Q: How does a binder grip a surface where many acidic side chains, costly to strip of water, surround an aromatic and aliphatic patch?

A: That is the problem posed by this DUF5063 domain-containing protein from Sphingomonadaceae. All structures and binding effects here are computed, not measured in a laboratory.

Q: The target is: MPPPNISAAQRFVDLVTKEKNPSIAMLARRLDELALSYHDTPPGDPDESDERPTHEDRVKYADIGSRFPDLGYYGSADPKGVPGEAIVGDAIDDIMDIANDLKEVLWRFDKFGPNDAHWYFRFLYQMHWGEHLRDLARYLYSRLRVEDEP

The starting minibinder, 93 residues long, is: MSEEAKKILKAIEIAVKVARKVLGDPDAPLEVFVRKHGNKVIIFIEPPRSPRDKRRRRMYFIFHLLRGKLRGSSDDDFDFDFDLDDDFDLLFD

The predicted pose of the binder on its target:
Amino acid sequence: MPPPNISAAQRFVDLVTKEKNPSIAMLARRLDELALSYHDTPPGDPDESDERPTHEDRVKYADIGSRFPDLGYYGSADPKGVPGEAIVGDAIDDIMDIANDLKEVLWRFDKFGPNDAHWYFRFLYQMHWGEHLRDLARYLYSRLRVEDEP
Amino acid sequence: MSEEAKKILKAIEIAVKVARKVLGDPDAPLEVFVRKHGNKVIIFIEPPRSPRDKRRRRMYFIFHLLRGKLRGSSDDDFDFDFDLDDDFDLLFD
């Protein structure tokens, strides 16, 4: 049985790349699962190898865009920035960046096992996909609280 | 200064120069964060925020201390590999 973070990573990647009719409600749920799993992920210890996955299997912006045609740009802010100054978020970019980081984590789990994968899951959260997740989740909350799925 | 410390400082210098090149601004103000975890040294670089930037332009580098290799990546599909024993100035001049 895979660790919770690996299972959550796999479910997210499957939703955004394979699920036949993904909904933004399902997307929001997968983000919450990932966020929760982060807090339970051990620190890990990276493998000594400097190997990494190839570029060839990366998720593409256009593919995500076609799967989530109702998502796009949104207003955001940098909490450490100037109060009142808005920035532009991009939900398609958020999904793509999260998915590609998690695909690397999944590759590392298969290649080097859980200790290395846990380390990279936490490292990439802190440095990259975590902020995308938090921004995207906030945007989806705003969409979902006034939009019900049929 | 130990040989390890000299290598780490060199890796930071290279990472900063690469980041400025990617940003197209040799004088870009950058916040640099460094963490050591075993034989990996993480160099995280936060560039100035831009109101129009839809993608994060943060960069991170992993320096493999024993192998003397520096690797970097960013949101913009930037990939960088450099062996510290090589002449860095030849790569960017």

Each edit changes the binder, starting from the best design so far. Is predicted binding gained or reduced with Arg58Tyr/Tyr60Glu?

A: Reduced, and no reliable pose emerges. Loop residue Arg58 originally pairs with target Glu131, while Tyr60, on the third strand, rests against target Phe123 and Leu124. A carboxylate probably suits that oily patch poorly, though either edit could be responsible.

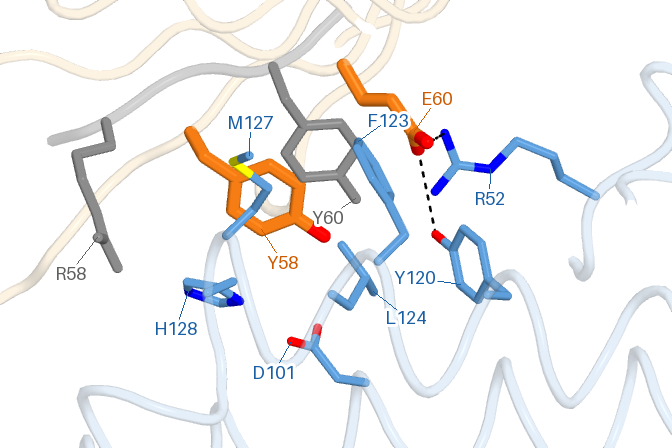
Arg58Tyr/Tyr60Glu near target Phe123 and Leu124, with old side chains gray, new ones orange and target residues blue. Each close-up shows one of several predicted models, with close polar atoms joined by dashes; a bond that most other predictions lack is treated as absent in the text.

Q: Does Arg56Tyr/Arg71Tyr compromise recognition of the target?

A: No, predicted recognition is about the same. Loop position 56 gives up salt bridges to target Glu131 and Asp135. On the fourth strand, Tyr71 loses target Asp50 but lies against target Arg52 without charge repulsion, which may compensate. Neither edit is kept.

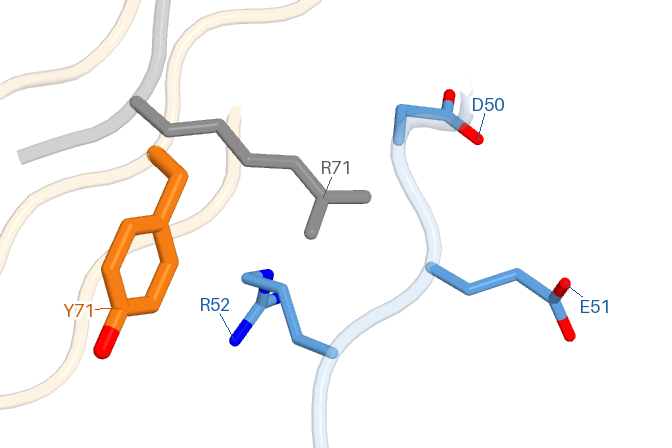
Arg71Tyr beside target Asp50 and Arg52.

Q: Does Lys54Arg/His64Asn/Asp79Glu damage the interface?

A: No, it likely benefits binding, and all three carry forward. Arg54 retains its loop's contact with target Tyr73 and Val88 and adds a hydrogen bond to Tyr73. Asn64 hydrogen-bonds to target Asp50 and the Glu48 backbone, where histidine only made contact. The longer Glu79 reaches target Arg52 and Arg58. Any of these could contribute.

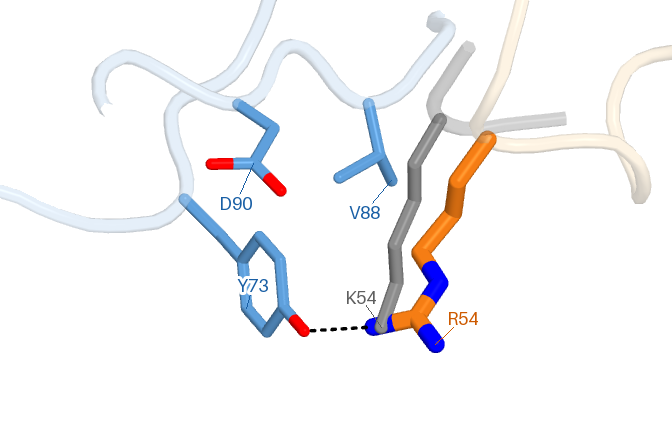
Lys54Arg with target Tyr73, Val88 and Asp90.

Q: Is the Arg49Lys/Tyr60Asp/Arg71Tyr version a better binder than the best design so far?

A: No, it is predicted to be far poorer, with no dependable pose. Arg49 had paired with target Asp78, and Tyr60 had covered target Phe123, Leu124 and His128. Since Tyr71 was tolerated earlier, suspicion falls on the other two edits.

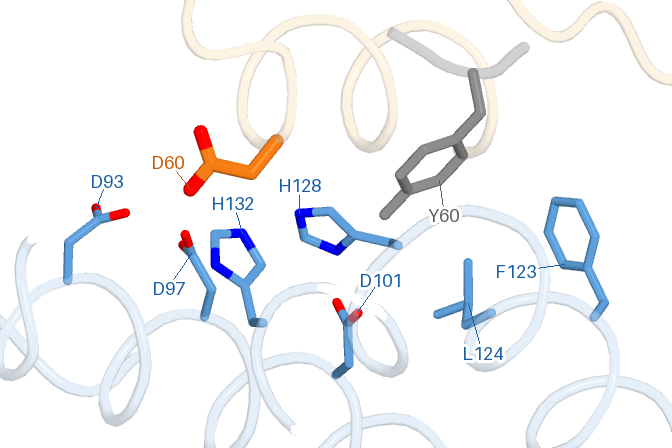
Tyr60Asp, laid onto the earlier pose, near target Phe123, Leu124 and His128.

Q: Is binding gained or reduced with Arg55His/Asp77Glu?

A: Neither; the prediction is essentially unchanged, and the edits are dropped. His55 still touches target Asp93 without the salt bridge, and Glu77 leaves target Arg58 to graze Met96. These two loop charge pairs seem dispensable here.

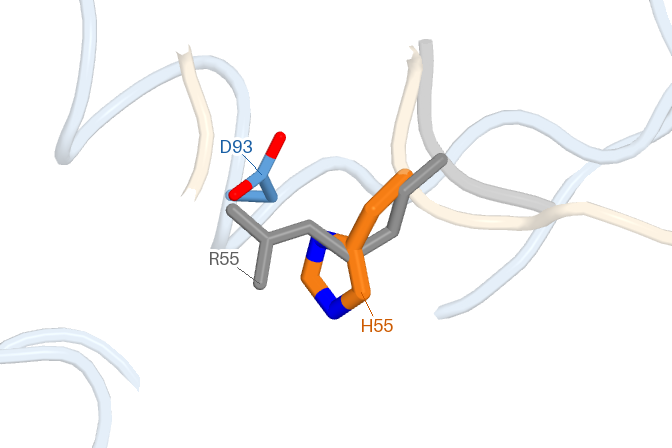
Arg55His beside target Asp93.

Q: Does Pro51Ala/Glu79Gln compromise recognition?

A: No, modelled recognition is unaffected, and neither edit stays. Proline and alanine both just brush the target loop around Ala86. On the fifth strand, Gln79 rests on target Arg52 but forfeits both salt bridges, so those seem inessential.

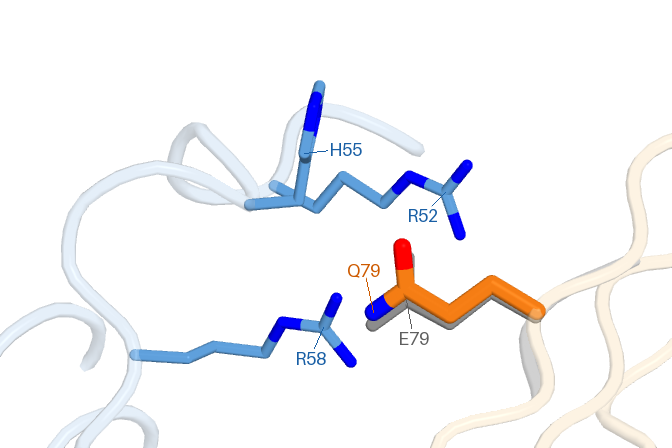
Glu79Gln near target Arg52, His55 and Arg58.

Q: Does Lys17Glu/Asn39Lys/Tyr60Ile damage the interface?

A: No, binding likely holds, though the best design so far stands. Helix position 17 has no lasting target contact, and Lys39 loses a hydrogen bond to target Glu48. Ile60 keeps only target Phe123, suggesting that a smaller hydrophobic side chain can serve here.

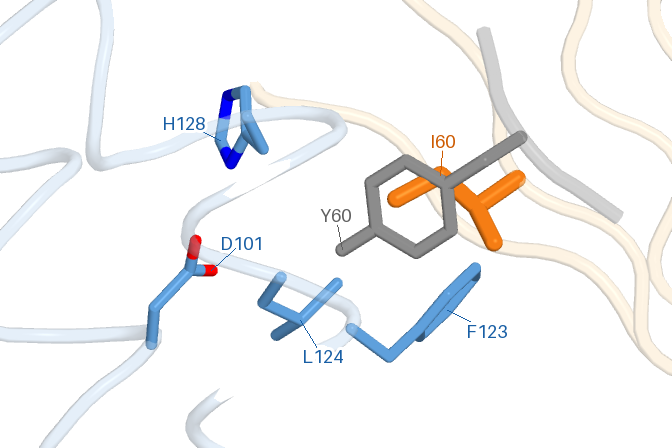
Tyr60Ile near target Phe123, Leu124 and His128.

Q: Does Glu46Lys/Met59Phe/Ile62Val make a better binder?

A: Yes, it is predicted to, and it becomes the best design so far. On the second strand, position 46 trades a salt bridge with target Lys80 for a hydrogen bond to the target's Met127 backbone. Neither Phe59 nor Val62 steadily touches the target, whereas Ile62 met its Phe123. The pose shifts, bringing binder Phe33 onto target Met127 and binder Phe44 onto target Leu124. Better hydrophobic seating may explain the gain.

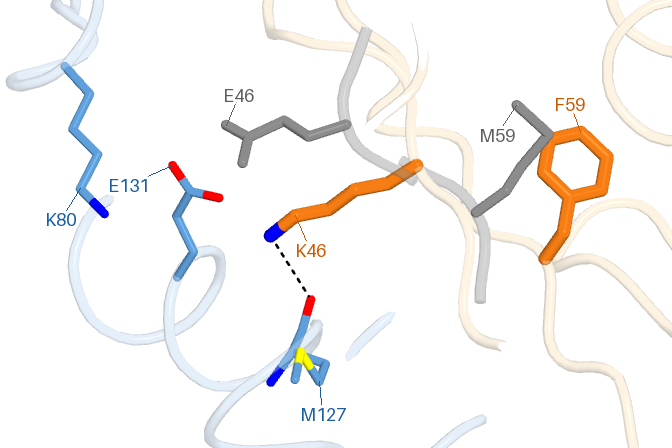
Glu46Lys/Met59Phe with target Lys80, Met127 and Glu131.

Q: Is binding gained or reduced with Pro51Asn/Arg67Gly?

A: Neither, by prediction, so both are set aside. Asn51 exchanges contact with target Glu85 for hydrogen bonds to the target backbone at Ala86 and Val88. Gly67 loses a salt bridge to target Asp50. The two effects may cancel, or both may be small.

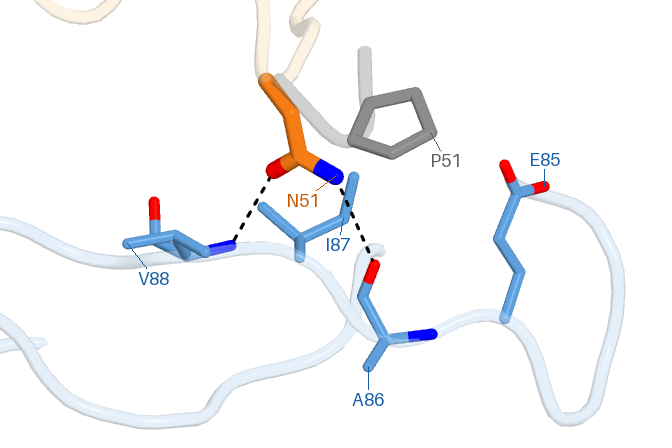
Pro51Asn beside target Glu85, Ala86, Ile87 and Val88.

Q: Does Arg67Asp/Asp75Asn compromise recognition?

A: No, predicted recognition improves, and both are kept. Loop residue Asp75 sat near target Asp97, acid against acid. Neutral Asn75 hydrogen-bonds to it and touches target His128. That relief plausibly outweighs Asp67, which turns a salt bridge with target Asp50 into a like-charge encounter.

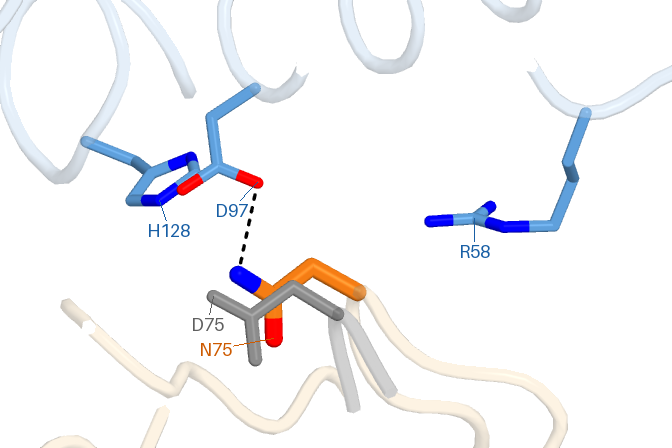
Asp75Asn with target Arg58, Asp97 and His128.

Q: Does Arg49Glu/Phe78Leu damage the interface?

A: Yes, binding likely suffers badly. Loop residue Arg49 now bridges target Glu131 and Asp135, and glutamate replaces that attraction with repulsion from Glu131. Phe78 only grazed target His55, and Leu78 loses touch, so charge reversal is the likelier cause.

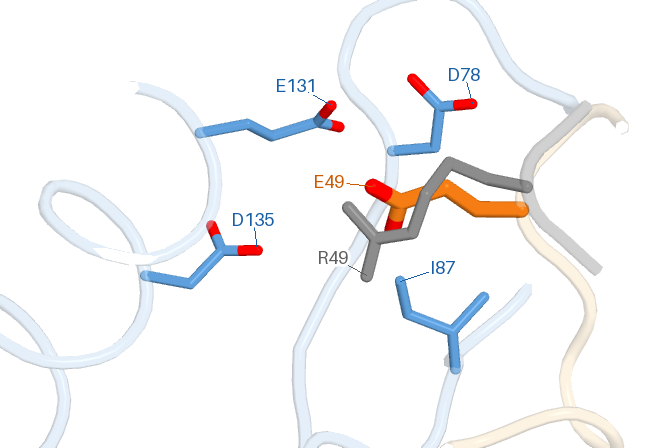
Arg49Glu near target Asp78, Glu131 and Asp135.

Q: Is the Glu31Asn/Arg58Tyr version a better binder?

A: Yes, it is predicted to bind better, and both edits carry forward. Position 31 makes no steady target contact either way. Tyr58 replaces a salt bridge to target Asp101 with a hydrogen bond, keeps target His128 and adds Leu124. A ring with a polar tip appears to suit this boundary between oily and acidic surface. That points to Glu60 in the first design, although the surrounding binder has since changed.

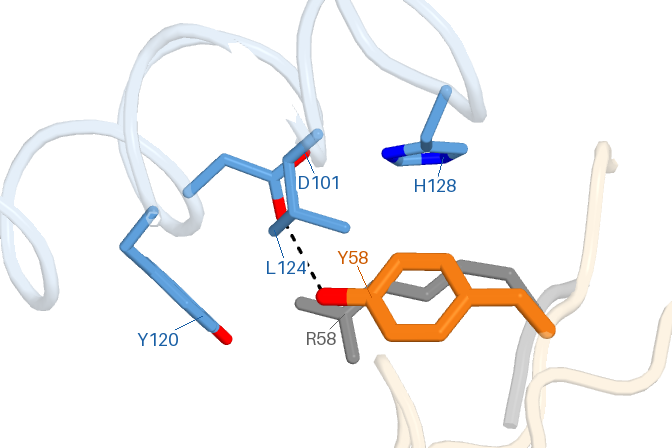
Arg58Tyr with target Asp101, Leu124 and His128.

Q: Is binding gained or reduced with Tyr60Glu/Leu66Gly/Arg71Lys?

A: Reduced, in the prediction. Lys71 preserves the salt bridge to target Asp50, and position 66 stays clear of the target. Glu60 finds target Arg52 and hydrogen-bonds to Tyr120, but abandons Trp119 and Phe123. The polar gains apparently cannot replace aromatic packing, though Gly66 may also loosen its loop.

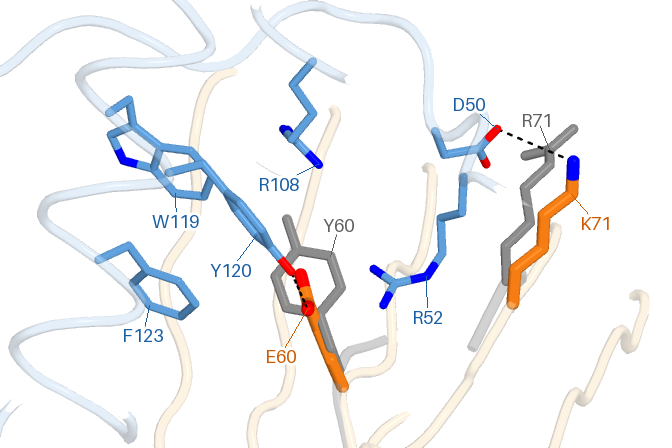
Tyr60Glu/Arg71Lys near target Asp50, Arg52, Trp119, Tyr120 and Phe123.

Q: Does Lys46Glu/Arg54His/Arg55Ile compromise recognition?

A: Yes, predicted recognition is compromised. Glu46 loses the hydrogen bond to the target's Met127 backbone, His54 moves its hydrogen bond from target Tyr73 to Asp90, and Ile55 cannot pair with target Asp93 and Asp97. Histidine was tolerated at 55, so the combined loss of positive charge may matter more than any single bridge.

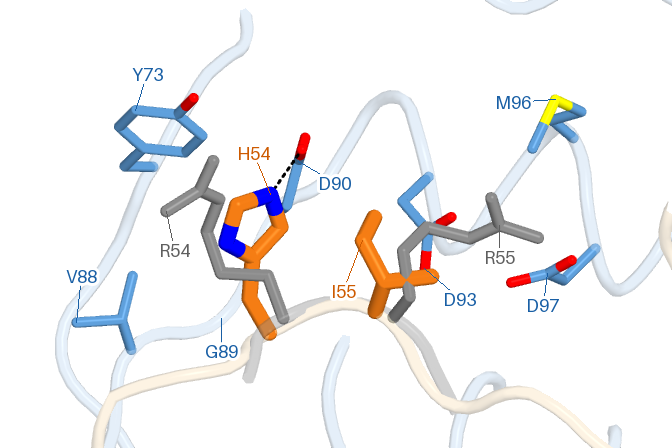
Arg54His/Arg55Ile near target Tyr73, Asp90, Asp93 and Asp97.

Q: Does Arg49Lys/Arg56Lys/Glu79Asp damage the interface?

A: Yes, binding likely suffers, although every charge is conserved. Lys49 keeps target Glu131 and gains Asp78 but loses Asp135 and Ile87. Arg56 bridged target Asp94, Glu131 and Asp135, while Lys56 bridges only the last. Asp79 still meets target His55. Arginine's broad guanidinium group probably spans clustered acids better than lysine's amine.

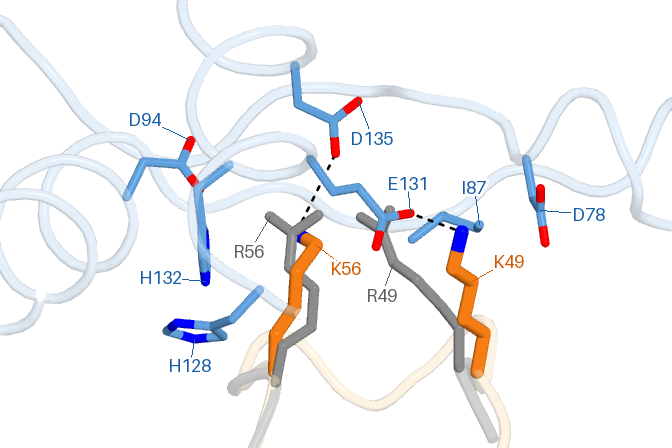
Arg49Lys/Arg56Lys among target Asp78, Asp94, Glu131 and Asp135.

Q: Does Arg49Tyr/Tyr58Gln/Asp76Thr make a better binder?

A: No, a far poorer one is predicted. Tyr49 hydrogen-bonds to target Glu131 but forms neither of arginine's salt bridges. Gln58 keeps target His128 while losing Asp101 and Leu124, and Thr76 loses a backbone hydrogen bond to target Arg58. The losses may compound.

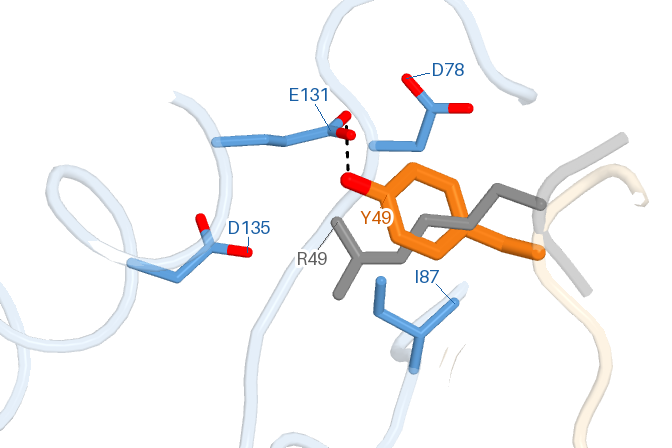
Arg49Tyr with target Asp78, Ile87, Glu131 and Asp135.

Q: Is binding gained or reduced with Arg71Asp/Phe78Ala?

A: Computed binding is reduced. Asp71 faces target Asp50 with the same charge, where arginine formed a salt bridge. Given that neutral tyrosine was tolerated earlier, repulsion may be the trouble. Ala78 still skims target His55, though removing the ring could also disturb the binder.

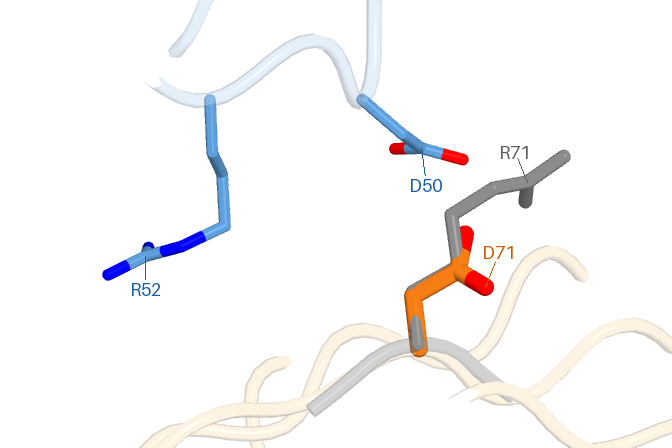
Arg71Asp beside target Asp50 and Arg52.

Q: Does Ile14Val/Tyr60Glu compromise recognition?

A: Yes, predicted recognition is weakened. Helix position 14 makes no steady target contact. Glu60 hydrogen-bonds to target Tyr120 but gives up Trp119 and Phe123 and approaches the target's acidic Glu104. With so mild a companion edit, Glu60 is the probable cause.

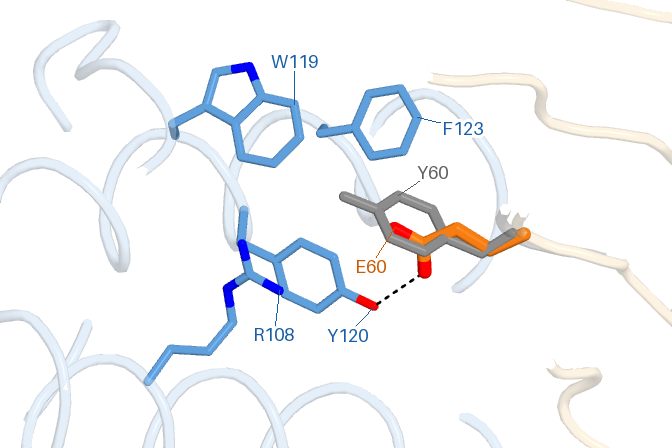
Tyr60Glu near target Trp119, Tyr120 and Phe123.

Q: Which design is best overall?

A: The one completed by Glu31Asn/Arg58Tyr, which also carries Lys54Arg/His64Asn/Asp79Glu, Glu46Lys/Met59Phe/Ile62Val and Arg67Asp/Asp75Asn. It is predicted to bind far better than the start, with a confidently modelled interface.

Its sequence is: MSEEAKKILKAIEIAVKVARKVLGDPDAPLNVFVRKHGNKVIIFIKPPRSPRDRRRRYFYFVFNLLDGKLRGSSNDDFEFDFDLDDDFDLLFD

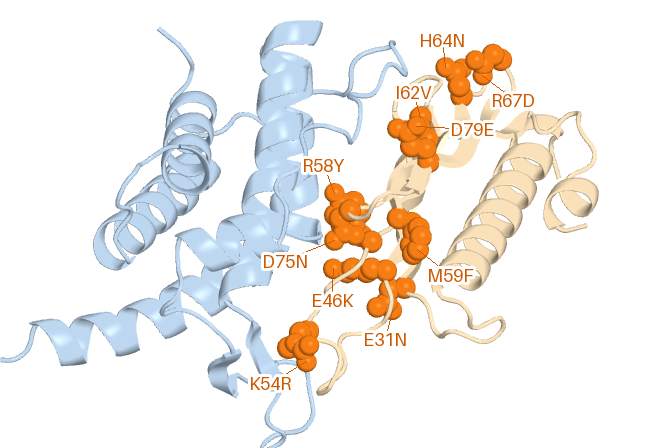
The final complex, with the target pale blue, the binder pale orange and side chains that differ from the start as orange spheres.

Q: What does this target want from a binder?

A: The predictions favor hydrophobic cover for target Trp119, Tyr120, Phe123, Leu124 and Met127, supplied by binder Phe33, Ile42, Phe44 and Tyr60. At the edge of that patch, they favor binder Tyr58, reaching target Asp101, and neutral Asn75 beside target Asp97.

They also favor a basic binder loop facing the target's acids, especially Arg49 at target Glu131 and Asp135, supported by Arg54, Arg55 and Arg56. Binder positions 51, 67 and 79 look more forgiving.

They argue against acids at binder positions 49, 60 and 71, and against assuming that lysine can stand in for arginine. Because edits come in groups, these preferences remain inferences, best supported at 49 and 60, where several designs agree.